Scientist: The target is an HK97 gp10 family phage protein from Pediococcus: MSNQRITLHGMKKLQKKLAKVAQKEEVKEIVKKRTAEMHSETQKLMLDLYKPKEEGGSSTGETRKSTVVVIEDDGLSGSVNIGTEYAPYLELGTRKMEARPALKPSYDKELPLFVSDLRKLVR

The starting minibinder is: DEIFDDFKLSLKKIAEDTDSKEILKRVKKIQKKIEKAEKKIDSYTAKELFKAYLSILIPMIEVSHMYAKNKGLMPPYKFFLN

Modelled complex:
């Protein structure tokens, strides 16, 4: 409920109030780039965490293969979605299974870079 | 005014909930930035308003991430200008 709604709502209001602003296209490119890099990093971590049967694990690669980039709001919003119902349990763990986060570390790595890209637009 | 209303609400909630001095310091700094922008809002061109919004959004992203980590919450999995 908390921080996820802070930026989305305000930016939509800004879009409506402003005529087409040239810097908006630079924002879309930043969103696209950083979302793609977060996806790539998530995929890399999943390969390491969810070992396939030929490496002694039990993974079919289903979670990794279901992980996609979603671009919304005319390019101003990007996310990495994991398409299996059990993905939250892998990310957060259960009482009987240790957490194996792939998305959280990728987000933590990419967020400072996203902020840095935005700072270049403000200078 | 209404452009920054969601930021103001979120900053108030964070300030009331956190016991982190660093988070509180950042909240107060953002609140001052919002006040300054609101005083000038009628004089801004469209480009100036966009830059003012981003200059407040950036520290909002940072403090929200710090707060989520401090509380053990899941971060958003979005890069989020909407």
């Amino acid at each position: 409920m908390s921080n996820q709604r802070i930026t989305l709502h305000g930016m939509k209001k800004l879009q409506k109030k402003l005529a087409k602003v040239a810097q908006k296209e630079e924002v879309k490119e930043i969103v696209k780039k950083r979302t793609a890099e977060m996806h790539s990093e998530t995929q890399k971590l999943m390969l390491d965490l969810y070992k396939p049967k030929e490496e002694g694990g039990s993974s079919t690669g289903e979670t990794r293969k279901s992980t996609v980039v979603v671009i919304e709001d005319d390019g101003l919003s990007g996310s990495v979605n994991i398409g299996t119902e059990y993905a939250p349990y892998l990310e957060l763990g259960t009482r009987k299974m240790e957490a194996r986060p792939a998305l959280k570390p990728s987000y933590d790595k990419e967020l400072p870079l996203f902020v840095s890209d935005l700072r270049k637009l403000v200078r | 005014d209404e452009i920054f209303d969601d930021f103001k609400l979120s900053l108030k909630k964070i300030a009331e909930d956190t016991d982190s001095k660093e988070i509180l310091k950042r909240v107060k700094k953002i609140q001052k930035k919002i006040e300054k922008a609101e005083k000038k809002i009628d004089s801004y061109t469209a480009k100036e308003l966009f830059k003012a919004y981003l200059s407040i959004l950036i520290p909002m992203i940072e403090v929200s991430h710090m707060y989520a980590k401090n509380k053990g919450l899941m971060p958003p999995y979005k890069f989020f200008l909407n």

Colleague: All structures and outcomes here are computed, not measured, with each design judged at its predicted interface.

Scientist: What does Met74Glu do in the binder?

Colleague: Predicted binding is improved, so this mutant becomes the incumbent. Met74, in a loop, rests against the target's Leu92, which glutamate only grazes, while the binder's Ile61 gains contact with target Val115. Glutamate may suit a partly exposed spot, but these contacts don't clearly explain the gain.

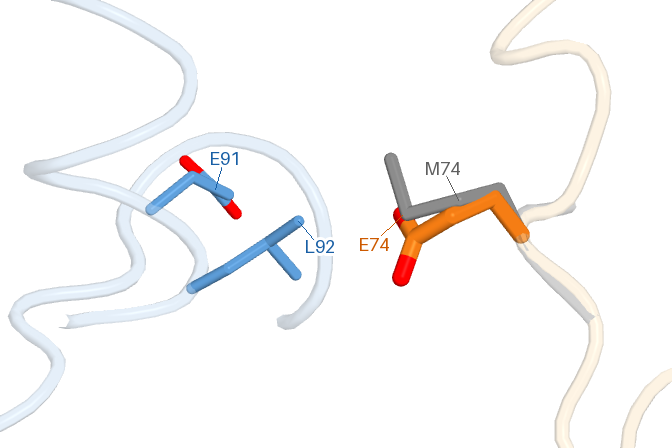
Met74Glu near target Glu91 and Leu92, with the old side chain gray, the new one orange and target residues blue. These views use one predicted model apiece and draw its polar contacts as dashes; the text follows the consensus of the predictions, so the two can differ.

Scientist: And Lys51Arg/Glu62Arg, in the third helix?

Colleague: It is predicted to bind far worse, and the model cannot place it reliably. Lys51 hardly meets the target, but Glu62 touches target Val115 and forms a salt bridge with Arg119. Putting a positive charge opposite that arginine is the likelier problem, though the swaps aren't tested separately.

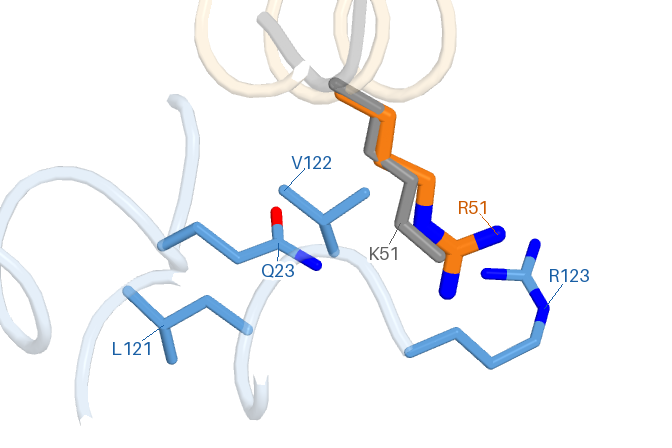
Lys51Arg with target Gln23, Leu121, Val122 and Arg123.

Scientist: How about Glu2Pro/Ile58Met?

Colleague: That falls far behind in the prediction, with no trustworthy binding arrangement. Glu2, near the binder's start, pairs with target Lys13, and helical Ile58 sits against target Leu118 and Arg119. Proline removes the charge and methionine replaces a compact branch with a flexible chain; either could matter.

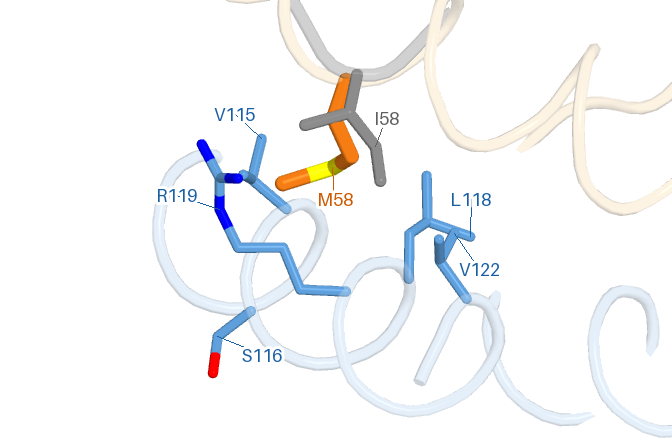
Ile58Met, laid onto the earlier design's pose, with target Val115, Ser116, Leu118, Arg119 and Val122.

Scientist: What happens with Asp6Leu/Pro75Ser?

Colleague: It underperforms in silico. In the first helix, leucine reaches target His9, which aspartate only skims. In the loop, serine gives up proline's contact with target Tyr107. The binder shifts, and its Tyr77, Phe80 and Leu81 lose contacts. Proline's rigid ring may help hold this stretch in place.

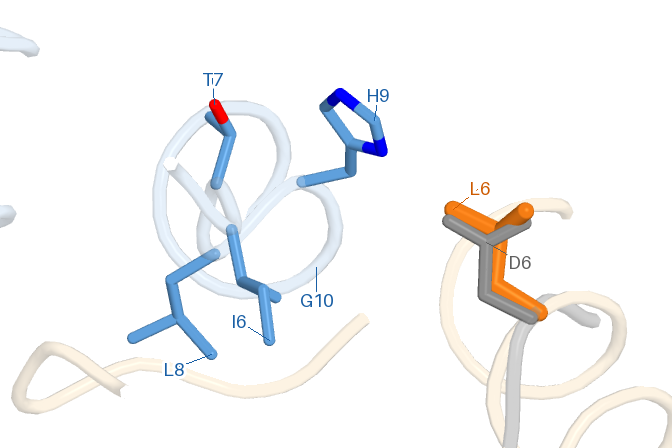
Asp6Leu beside target residues Ile6 through Gly10.

Scientist: And Asp6Ser/Leu81Ile?

Colleague: This one comes out ahead in the prediction and is carried forward. Ser6 makes no lasting contact, where aspartate made little anyway. Near the binder's end, Ile81 keeps leucine's contact with target Val27 and its backbone hydrogen bond to Leu76, but loses Met11. The contacts leave the improvement unexplained.

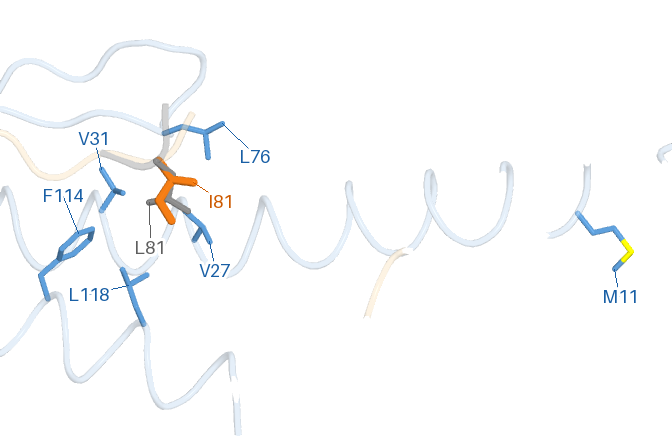
Leu81Ile with target Met11, Val27, Val31, Leu76, Phe114 and Leu118.

Scientist: What about Leu54His/Ile61Trp?

Colleague: Predicted binding is sharply reduced, and the binder's position becomes uncertain. Both sit on its third helix: Leu54 meets target Leu121 and Val122, and Ile61 meets Leu111 and Phe114. Histidine may be too polar for that hydrophobic face, or tryptophan too bulky.

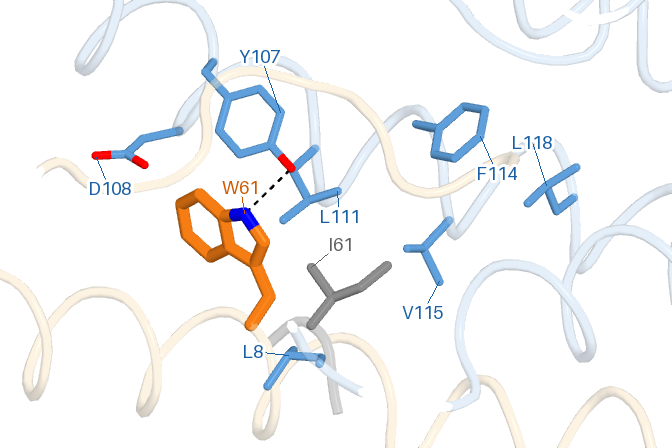
Ile61Trp with nearby target residues, including Leu111, Phe114, Val115 and Leu118.

Scientist: What does Phe79Ile do alone?

Colleague: It is predicted to bind worse. Phe79, on the binder's strand, nestles among target Arg34, Thr35, Met38, Tyr107, Glu110, Leu111 and Phe114, and its backbone hydrogen-bonds to Gly78. Isoleucine ends up elsewhere, against target Ile82, Pro88 and Glu91. A short, branched side chain probably cannot reach far enough into the original pocket.

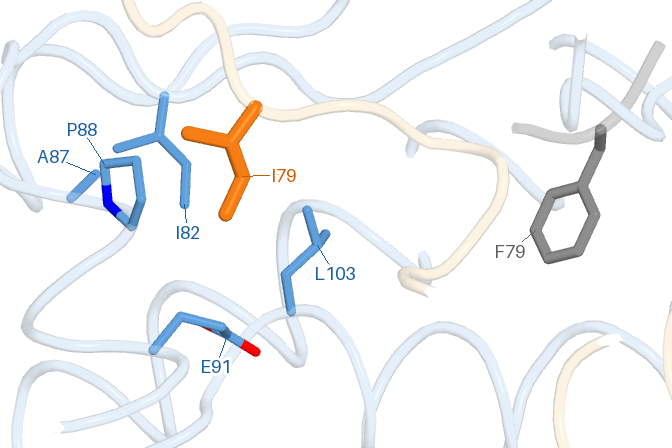
Phe79Ile, with the old binder laid onto the new pose, near target Ile82, Ala87, Pro88, Glu91 and Leu103.

Scientist: And Leu57Ile/Phe80Glu?

Colleague: It outperforms the incumbent in silico and replaces it. Helical Leu57 only brushes target Leu118, and isoleucine has no consistent contact. On the strand, Glu80 touches target Ser77 as phenylalanine did and adds a hydrogen bond to it. That bond may help, despite the like charge of target Asp73 nearby, though Ile57 could contribute.

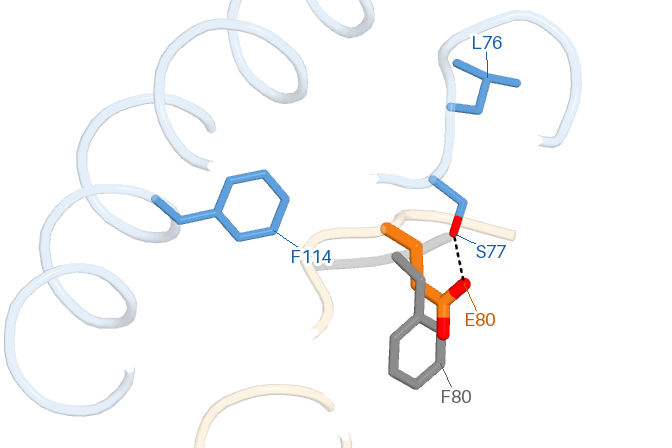
Phe80Glu with target Leu76, Ser77 and Phe114.

Scientist: How does Asp42Ser/Lys78Phe fare?

Colleague: It comes out far behind in the prediction. Position 42, in the second helix, makes no regular contact either way. On the strand, Phe78 keeps lysine's contact with target Ser79 and adds Arg5. However, the binder's His65 loses its hydrogen bond to target Asp108, and Glu74 loses a salt bridge that it makes with target Arg100 in the incumbent. The ring may disturb how the neighboring loop sits.

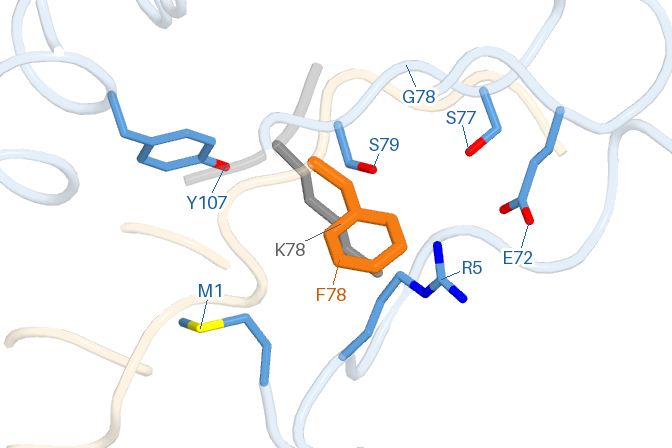
Lys78Phe with nearby target residues, including Arg5, Glu72 and Ser79.

Scientist: What about His65Asn/Glu80Phe?

Colleague: Predicted binding is reduced. Helical Asn65 stays against target Leu111 but hydrogen-bonds to Tyr107 instead of Asp108. Phe80 still touches target Ser77, without the hydrogen bond, and the Glu74 bridge to target Arg100 disappears. This fits a preference for glutamate at 80, without isolating it.

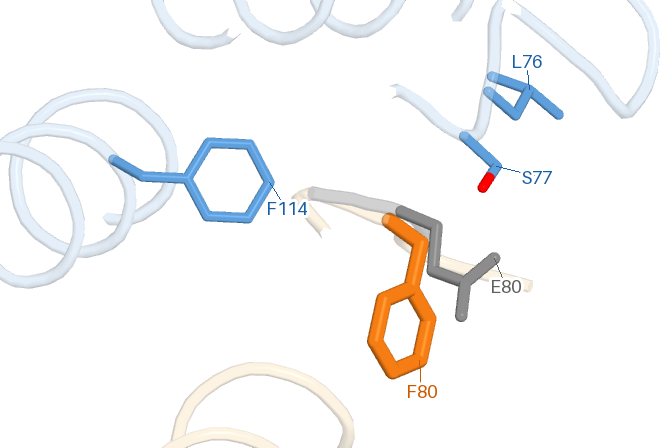
Glu80Phe with target Leu76, Ser77 and Phe114.

Scientist: And Pro75Lys/Ile81Tyr?

Colleague: It underperforms badly in silico, with no dependable placement on the target. Pro75 lies against target Tyr107, while Ile81 fits among Val27, Leu76 and Leu118. Lysine may loosen the loop, or tyrosine may crowd a hydrophobic site that accepts leucine and isoleucine.

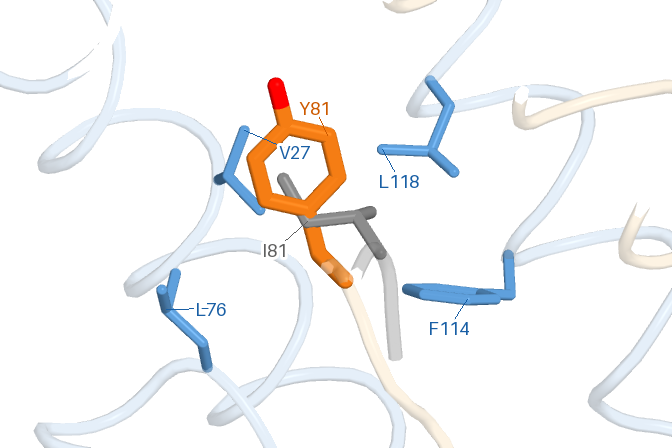
Ile81Tyr with target Val27, Leu76, Phe114 and Leu118.

Scientist: What does Lys78Ala/Phe79Met do?

Colleague: Predicted binding is essentially unchanged, and the incumbent stays. Ala78 only skims target Ser79 and its surroundings. Met79 keeps the backbone bond to target Gly78 and phenylalanine's pocket contacts, except Thr35, suggesting that reach matters more than an aromatic ring. The Glu74 bridge to target Arg100 goes here too, so its loss alone need not be costly.

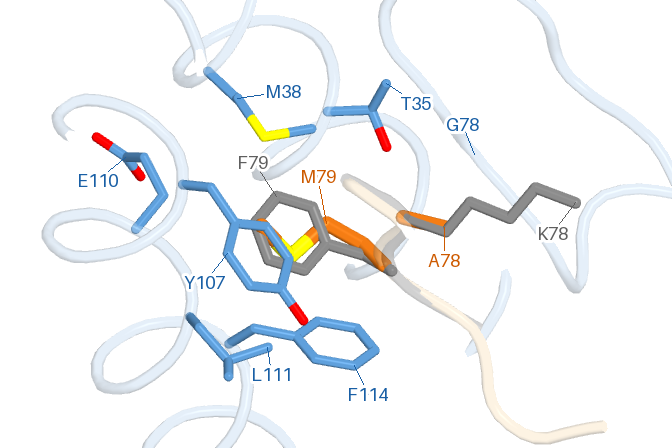
Phe79Met and Lys78Ala with target Thr35, Met38, Gly78, Tyr107, Glu110, Leu111 and Phe114.

Scientist: How about Tyr77Leu/Lys78Phe?

Colleague: That mutant is predicted to bind much worse. In the loop, Tyr77 spans target Leu103, Lys104 and Tyr107, whereas leucine misses Lys104. Phe78 still meets target Ser79, but the binder again loses its polar links to target Asp108 and Arg100. Both mutants carrying Phe78 share that pattern, so Leu77 may not be the cause.

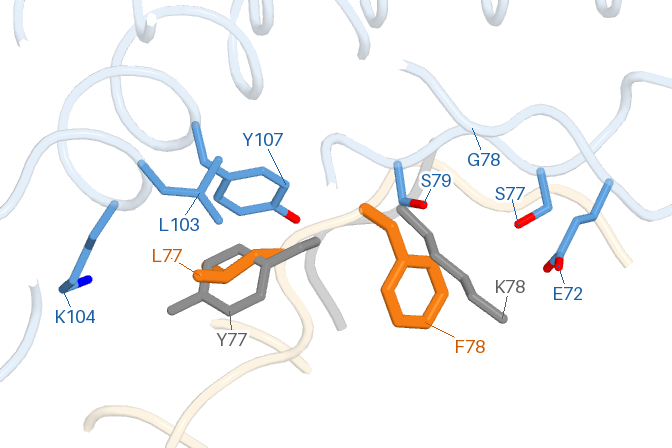
Tyr77Leu and Lys78Phe with nearby target residues, including Ser79, Leu103, Lys104 and Tyr107.

Scientist: And Ser64Met?

Colleague: It comes out behind in the prediction. Ser64, in the third helix, has no stable target contact. Methionine reaches target Ile6, Thr7 and Leu8, while the Glu74 bridge to target Arg100 is lost. Added contact evidently need not help, though why this one hurts is unclear.

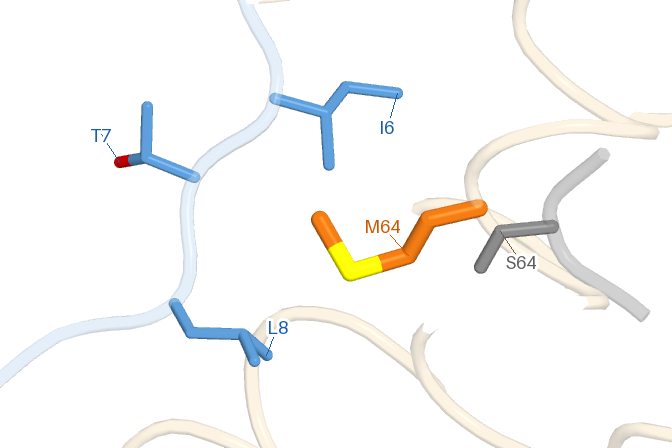
Ser64Met with target Ile6, Thr7 and Leu8.

Scientist: What happens with Lys47Glu/Lys69Glu?

Colleague: Predicted binding is improved, making this the incumbent. Both are in the third helix. Position 47 goes from grazing target Gln23 to grazing Ala19. Position 69 trades a salt bridge with target Asp108 for one with Lys104, though Asp108 remains close. The binder shifts: Leu54 gains target Val27 and Pro75 gains Lys104, while contacts with target Leu14 and Leu18 are lost. The new seating may matter more than either charge pair.

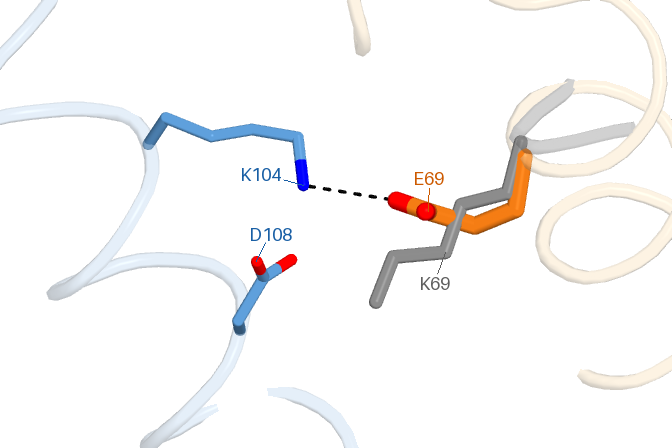
Lys69Glu with target Lys104 and Asp108.

Scientist: And Lys78Tyr?

Colleague: It falls far behind in the prediction. Tyrosine keeps the contact with target Ser79 and adds Arg5, but the binder shifts, losing the Glu74 bridge to target Arg100 and the backbone bond from Tyr77 to target Val80. As a lone swap, it strengthens the inference that an aromatic ring here unsettles the strand.

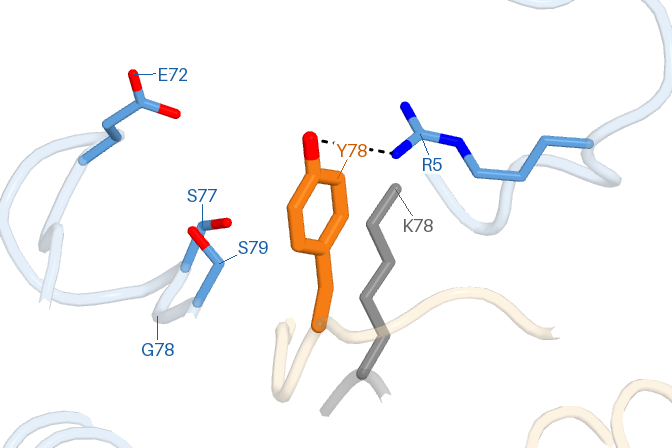
Lys78Tyr with target Arg5, Glu72, Ser77, Gly78 and Ser79.

Scientist: Which design is best overall?

Colleague: The one carrying Asp6Ser/Lys47Glu/Leu57Ile/Lys69Glu/Met74Glu/Phe80Glu/Leu81Ile. It has a confidently modelled interface and is predicted to bind far better than the start: DEIFDSFKLSLKKIAEDTDSKEILKRVKKIQKKIEKAEKKIDSYTAEELFKAYLSIIIPMIEVSHMYAENKGLEPPYKFEIN

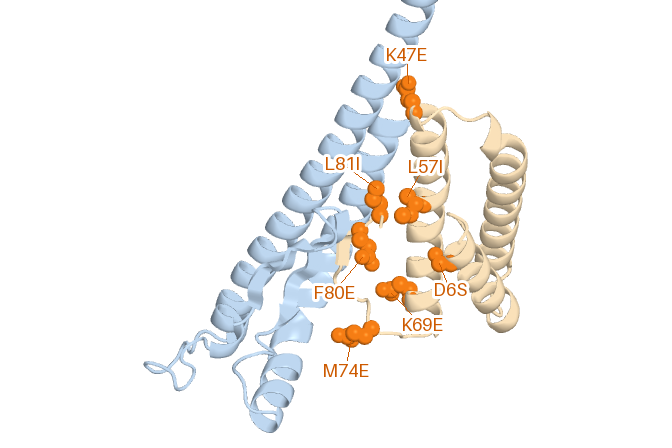
The final complex, with the target pale blue, the binder pale orange and side chains that differ from the start as orange spheres.

Scientist: So what does this target want from a binder?

Colleague: The predictions favor a hydrophobic helix face alongside a strand that pairs with the target's backbone. On the helix, Phe50, Leu54, Ile58 and Ile61 cover the target's surface from Val27 across to Phe114, Leu118 and Val122. The binder's position 79 calls for a long hydrophobic side chain, phenylalanine or perhaps methionine, and position 81 for an aliphatic one. Pro75 and Tyr77 hold the loop against target Lys104 and Tyr107.

Around that core, the predictions favor glutamates: 62 facing target Arg119, 69 facing Lys104, 74 facing Arg100 and 80 facing Ser77. Lone swaps argue against tyrosine at 78, isoleucine at 79 and methionine at 64. Paired swaps, less conclusively, argue against phenylalanine at 78, a positive charge at 62, replacing Pro75, and putting polar or bulky residues into the hydrophobic contacts at 54, 61 and 81.